Researcher: The target is from bacterial copper-exporting P-type ATPase A: MTTYRINGMGCEGCASTVKERLSKVEGVKEVAVDFAGSKATIEMTKEVPLSALQKALEGTSYSITK

The starting antibody Fv is: VH: QVQLVQSGAEVKKPGASVKVSCKASGYTFEDGLINWMRQAPGQGLEWMGWIDPGNGETTYADKFQGRVTFTLDTSISTAYMELSRLRSDDTAVYYCARLGADPEAPAKVYWGQGTLVTVSS VL: DVVMTQSPLSLPVTLGQPASISCRSSQSLSDSEGTNFLHWYLQKPGQSPQLLIYLASNRESGVPDRFSGSGSGTDFTLKISRVEAEDVGVYYCMQAFQEPLTFGQGTKLEIK

Predicted starting complex, target first:
Amino acid sequence: MTTYRINGMGCEGCASTVKERLSKVEGVKEVAVDFAGSKATIEMTKEVPLSALQKALEGTSYSITK
Amino acid sequence: QVQLVQSGAEVKKPGASVKVSCKASGYTFEDGLINWMRQAPGQGLEWMGWIDPGNGETTYADKFQGRVTFTLDTSISTAYMELSRLRSDDTAVYYCARLGADPEAPAKVYWGQGTLVTVSS
Amino acid sequence: DVVMTQSPLSLPVTLGQPASISCRSSQSLSDSEGTNFLHWYLQKPGQSPQLLIYLASNRESGVPDRFSGSGSGTDFTLKISRVEAEDVGVYYCMQAFQEPLTFGQGTKLEIK
Repeated sequence: MTTYRINGMGCEGCASTVKERLSKVEGVKEVAVDFAGSKATIEMTKEVPLSALQKALEGTSYSITK
Repeated sequence: QVQLVQSGAEVKKPGASVKVSCKASGYTFEDGLINWMRQAPGQGLEWMGWIDPGNGETTYADKFQGRVTFTLDTSISTAYMELSRLRSDDTAVYYCARLGADPEAPAKVYWGQGTLVTVSS
Repeated sequence: DVVMTQSPLSLPVTLGQPASISCRSSQSLSDSEGTNFLHWYLQKPGQSPQLLIYLASNRESGVPDRFSGSGSGTDFTLKISRVEAEDVGVYYCMQAFQEPLTFGQGTKLEIK
């Protein structure tokens, strides 16, 4: 499991959107989003590059960094 | 305990600027967004945007884009809201607020005490 | 933007009687798991808003059990089973589903 910083989450529903988008990335098994901590913890079934996670958030105001 | 303390009331002329401070304590300042809201006399609450003390990122509500600036001084755990080109309809109580400061109560909002800004010609 | 509409805007009530406040949103506030991102606040005269009900139906710590929230999707209700003098103030619903965060117009509760 790997923890990432999620930038731009200004609402609780924003966290739900991030969870849904990241969950659609191939190789992602489970996503837990910590709204208060601005973090997502991602369980992966294979190596998933940061760029694939970043692409899942394109078109939103959110970004993911390590 | 989480506490937000704002600067005192201000009286301004139309066309001036005002800068309201919000000093945070009781938590790690960099861990959570500072929201700004206002309430005109006898009116409801209006969200103005937020600033992220962790990275300096800001979001401004469309209505205030171009007139409002949020800044920080992390050395004193303080956020600032500056509103320029003031008009009489900017007369309001301005609040800073922190959403999600407690991971076990993410809906809990900690409000500053409010800063009355009066704009009179 | 999500428009939040409250009714009534003015709510005179007799002490000890029930009160009910409606809040409607211009779009659903529910995520795919059924969580409703709708909060209720009370702003007492001269004070900052205080949280009463979060996620539509959960009572915040320290809030009397005469306050309850219900509803889902676009329709939400705050109820006070027996109004007390300390309940005077303006009640706001707020959506936290998406930015910008938006509030209802407020419902002013007064003792008549």

How does it sit?

Modeller: All structures and binding changes here are computed, not measured. Numbering is sequential along each chain; H: and L: mark the antibody's heavy and light chains, and target residues have no prefix.

H:Leu33 and H:Trp50 rest against the target loop at Gly10 and Gly8, H:Asp52 forms a salt bridge with Arg5, and H:Asn55 hydrogen-bonds to Asn7. L:Glu99 bonds to Gly10's backbone. Along the adjoining helix, L:Ala96 makes backbone hydrogen bonds with Glu12 and Gly13, while light CDR1 stretches from Glu12 to Glu20. This design is our reference until something improves on it.

Researcher: Do H:Gly54Glu and H:Asn55Thr leave binding better or worse?

Modeller: Neither; predicted binding is about equal. Glutamate lies against Arg5, which glycine only grazes, while threonine loses the Asn7 hydrogen bond. These effects may cancel, or both may be small.

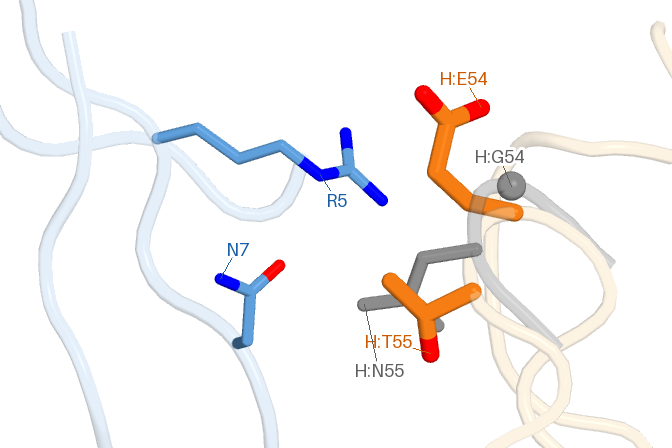
H:Gly54Glu and H:Asn55Thr by Arg5 and Asn7, with old side chains gray, new ones orange and target residues blue. Dashes in these pictures mark polar contacts in a single prediction; a bond that most other predictions lack is treated as absent in the text.

Researcher: Any benefit from H:Asn55Tyr with L:His39Val?

Modeller: No predicted benefit, no harm. Tyrosine trades the Asn7 bond for packing against Arg5. Valine loses histidine's hydrogen bond to Glu12, and L:Ala96's bond to Glu12 goes too, so these bonds seem dispensable in this combination.

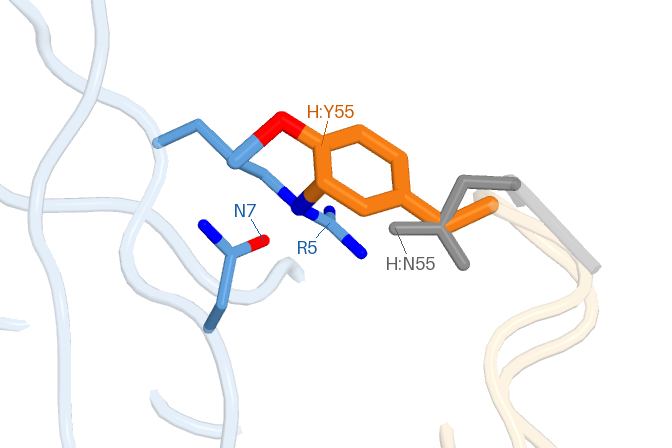
H:Asn55Tyr by Arg5 and Asn7, with the old binder overlaid on the new pose.

Researcher: Should I expect L:Phe37Leu and L:Phe97Gln to boost binding?

Modeller: No, expect no change. L:Phe37 covers Glu12, Gly13 and Ser16; leucine keeps only Glu12, perhaps enough hydrophobic cover. L:97 stays peripheral either way. Elsewhere, H:Asp31 gains a backbone bond to Ser38.

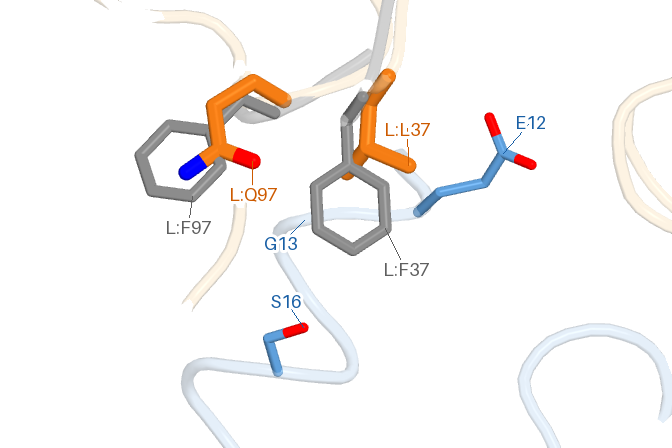
L:Phe37Leu and L:Phe97Gln with Glu12, Gly13 and Ser16.

Researcher: How do H:Gly54Ile and L:Gln98Arg compare with the reference?

Modeller: About equal, by prediction. Isoleucine adds packing against Arg5, while arginine, like glutamine, only skims Cys11. L:Glu99 loses its Gly10 bond but meets Cys11. Again, enlarging H:54 brings no net gain.

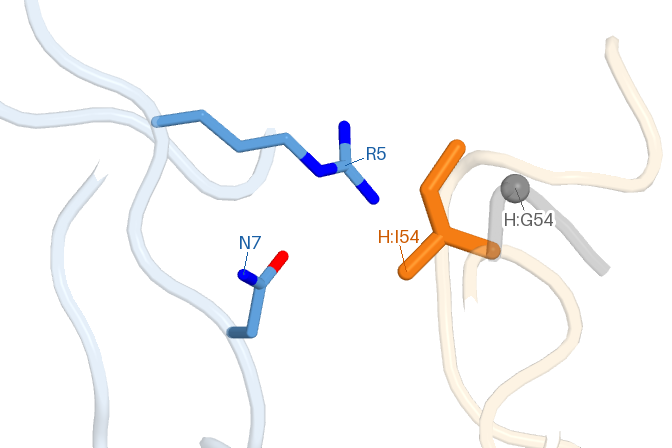
H:Gly54Ile beside Arg5 and Asn7.

Researcher: Any gain from H:Trp50Ser with L:Gln98Trp?

Modeller: None; the pair is a predicted liability. Serine removes the ring lying against Gly8, and tryptophan adds bulk near Cys11. No reliable pose emerges, so the new contacts are unknown and either mutation could be responsible.

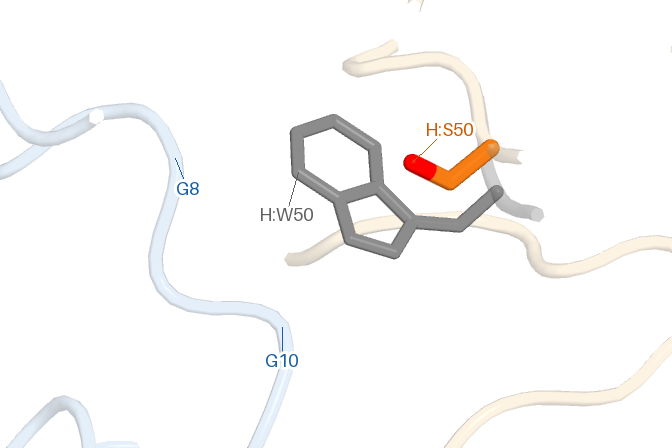
H:Trp50Ser beside Gly8 and Gly10.

Researcher: Should H:Asn55Ser and H:Glu57Leu strengthen binding?

Modeller: No, expect about the same. Serine gives up the Asn7 hydrogen bond, and leucine, like glutamate, only brushes Asn7. That bond again looks expendable.

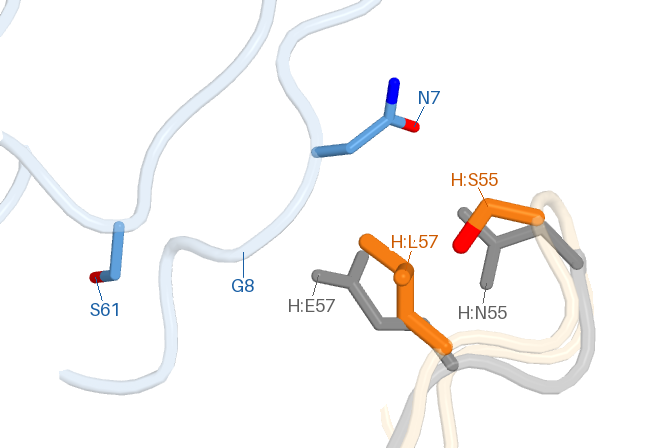
H:Asn55Ser and H:Glu57Leu with Asn7, Gly8 and Ser61.

Researcher: Better or worse with H:Leu33Trp and L:Glu33Leu?

Modeller: Predicted worse, with no dependable pose. Tryptophan may be too large where H:Leu33 meets Gly10, and an uncharged leucine cannot keep L:Glu33's salt bridge to Lys19. This step doesn't separate those explanations.

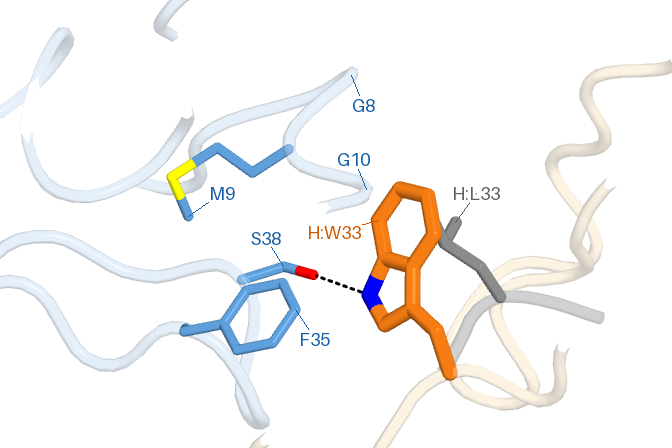
H:Leu33Trp with Gly8, Met9, Gly10, Phe35 and Ser38.

Researcher: Any benefit from H:Gly100Lys with L:Ala96Leu?

Modeller: None; modelled binding weakens. The original small residues sit close to the target, H:Gly100 skirting Phe35 and Ala36, and L:Ala96 bonding to the helix backbone. Larger side chains might prevent that approach, though their placement is uncertain.

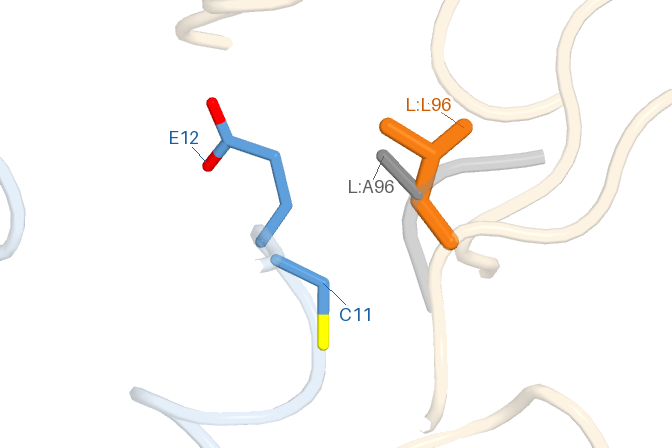
L:Ala96Leu beside Cys11 and Glu12.

Researcher: Should I expect a boost from H:Gly100Pro and L:Phe37Arg?

Modeller: No, expect a steep decline. Proline could distort the heavy loop near Phe35, while arginine replaces a flat hydrophobic face against the helix with a flexible charge. Without a trustworthy pose, both reasons are inferences.

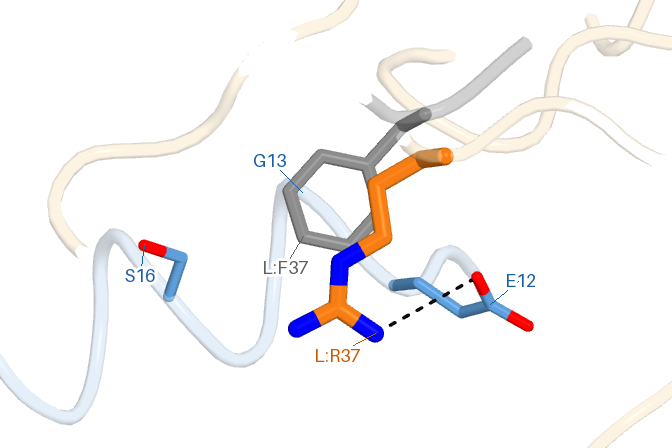
L:Phe37Arg with Glu12, Gly13 and Ser16.

Researcher: Do H:Glu57Gln and H:Ala105Val leave binding better or worse?

Modeller: Better, by prediction, and both carry forward into the new reference. Their contacts don't explain it: H:57 still only grazes Asn7 and Gly8, and H:105 has no stable target contact before or after. Removing a charge or adjusting the loop's shape might contribute.

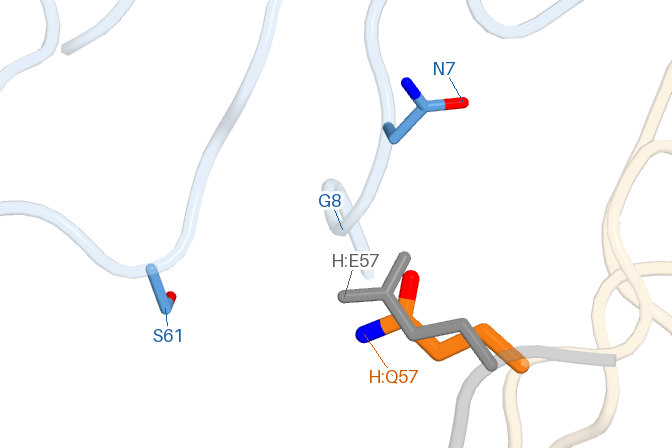
H:Glu57Gln with Asn7, Gly8 and Ser61.

Researcher: Any benefit from adding H:Asp52Gln and H:Arg98Tyr?

Modeller: None; they are a predicted liability. Glutamine exchanges the Arg5 salt bridge for a hydrogen bond to Ser38, and tyrosine loses arginine's bond to Ala36's backbone. The reference's salt bridge between H:Asp31 and Lys39 also goes. Extra packing by H:Leu33 apparently cannot compensate.

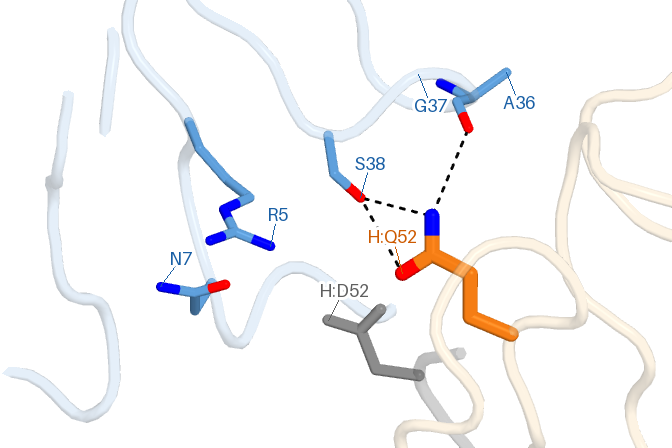
H:Asp52Gln with Arg5, Asn7, Ala36, Gly37 and Ser38.

Researcher: Are H:Trp50Leu and L:Phe37Thr likely to boost binding?

Modeller: No, expect a large drop. Aromatic cover disappears from both Gly8 and Gly10 in the loop and Glu12 and Gly13 in the helix. The new pose is unresolved, but threonine may be too small and polar for L:37, where leucine is tolerated.

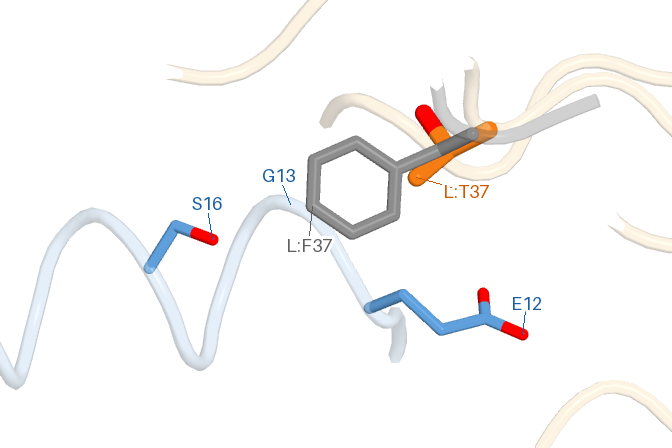
L:Phe37Thr with Glu12, Gly13 and Ser16.

Researcher: Where do H:Gly32Asp and L:Ser32Glu leave binding?

Modeller: Predicted far worse, without a reliable pose. L:Ser32 hydrogen-bonds to Glu20, so glutamate would replace a donor with a potentially repelling charge. Aspartate may also crowd the spot where glycine just reaches Ala36.

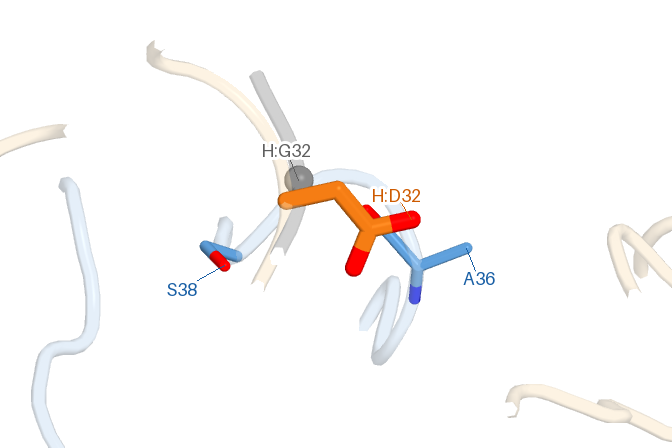
H:Gly32Asp beside Ala36 and Ser38.

Researcher: Any gain from H:Trp50His with L:Glu99Asn?

Modeller: Yes, a large predicted benefit, and both join the reference. Before this step, L:Glu99 rests against Gly10 and Cys11; asparagine instead hydrogen-bonds to Ser61 and the backbones of Gly8 and Gly10. Its amide both donates and accepts, which plausibly suits a glycine-rich loop's exposed backbone.

Histidine gives up tryptophan's packing on that loop, and Arg5's salt bridge shifts from H:Asp52 to H:Asp31. Either mutation could contribute to this rearrangement.

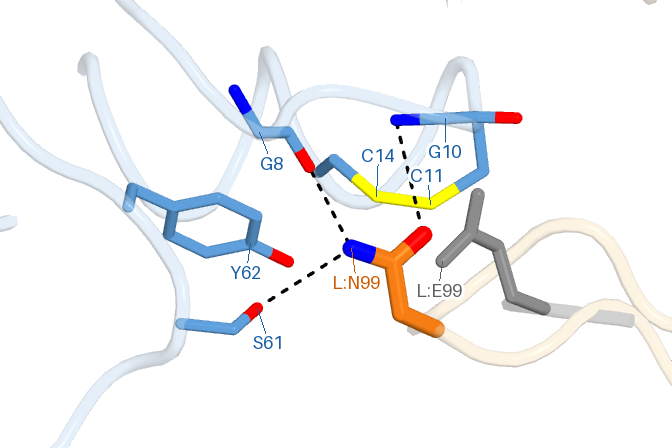
L:Glu99Asn with Gly8, Gly10, Cys11, Cys14, Ser61 and Tyr62.

Researcher: Should I expect H:Asn55Ser and L:Asn99Glu to help?

Modeller: No, expect a sharp decline. Serine preserves the packing against Asn7. Glutamate keeps the Gly10 bond but loses those to Gly8 and Ser61, and heavy CDR3 loses contacts with Cys11, Glu12 and Ala36. Since H:Asn55Ser is tolerated in an earlier pairing, losing L:Asn99 is the likelier cause.

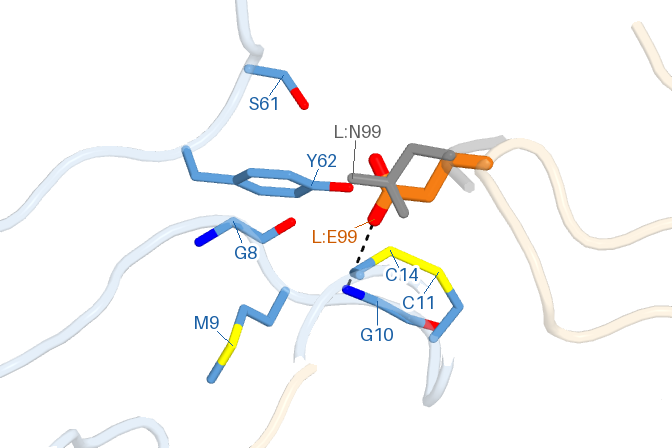
L:Asn99Glu with Gly8 through Cys11, Cys14, Ser61 and Tyr62.

Researcher: Better or worse with L:Ser32Asp and L:Glu33Asp?

Modeller: Predicted worse. Serine's hydrogen bonds to Glu20 give way to neighbouring negative charges, echoing the suspected repulsion with L:Ser32Glu. L:Glu33 only brushes Lys19 in this reference, and the shorter aspartate loses even that.

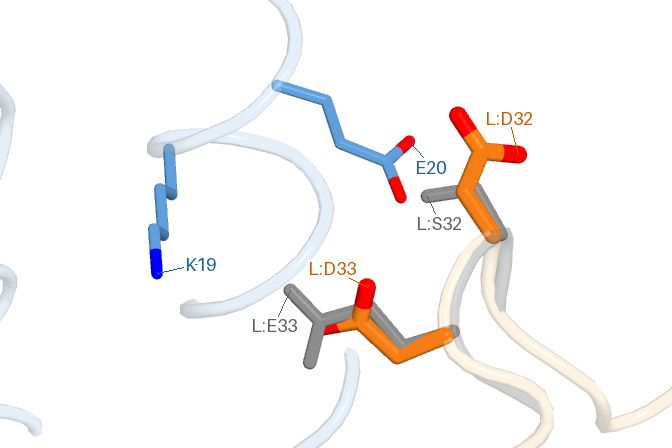
L:Ser32Asp and L:Glu33Asp beside Lys19 and Glu20.

Researcher: Which design comes out best overall?

Modeller: The one carrying H:Trp50His, H:Glu57Gln, H:Ala105Val and L:Glu99Asn: VH: QVQLVQSGAEVKKPGASVKVSCKASGYTFEDGLINWMRQAPGQGLEWMGHIDPGNGQTTYADKFQGRVTFTLDTSISTAYMELSRLRSDDTAVYYCARLGADPEVPAKVYWGQGTLVTVSS VL: DVVMTQSPLSLPVTLGQPASISCRSSQSLSDSEGTNFLHWYLQKPGQSPQLLIYLASNRESGVPDRFSGSGSGTDFTLKISRVEAEDVGVYYCMQAFQNPLTFGQGTKLEIK

It is predicted to bind far better than the start, with moderate confidence in its interface.

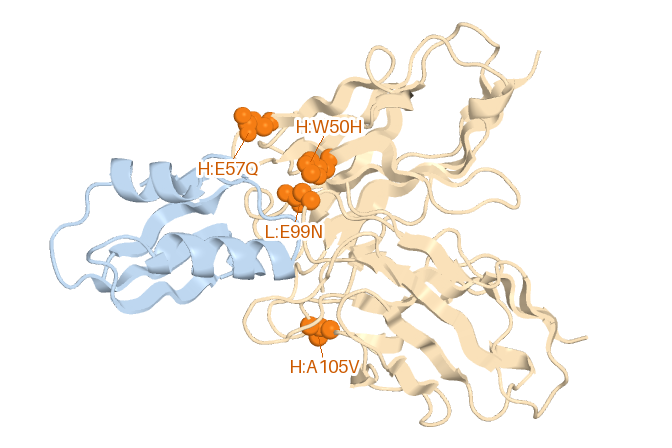
The final complex, with the target pale blue, the binder pale orange and side chains differing from the start as orange spheres.

Researcher: What does this target want from a binder?

Modeller: The predictions favor a short, neutral amide at L:99, bonding to Gly8, Gly10 and Ser61, here accompanied by histidine at H:50. Along the helix, they favor hydrophobic cover at L:37, a small residue at L:96 and an uncharged donor at L:32 facing Glu20. On the heavy side, they favor keeping H:Leu33 against the loop, an acidic partner for Arg5, and H:Arg98 bonding to Ala36. H:54 and H:55 tolerate variety.

They disfavor acids at L:32, arginine or threonine at L:37, and extra bulk at H:32, H:33, H:100 or L:96. Because every step pairs mutations, each single-position preference remains an inference.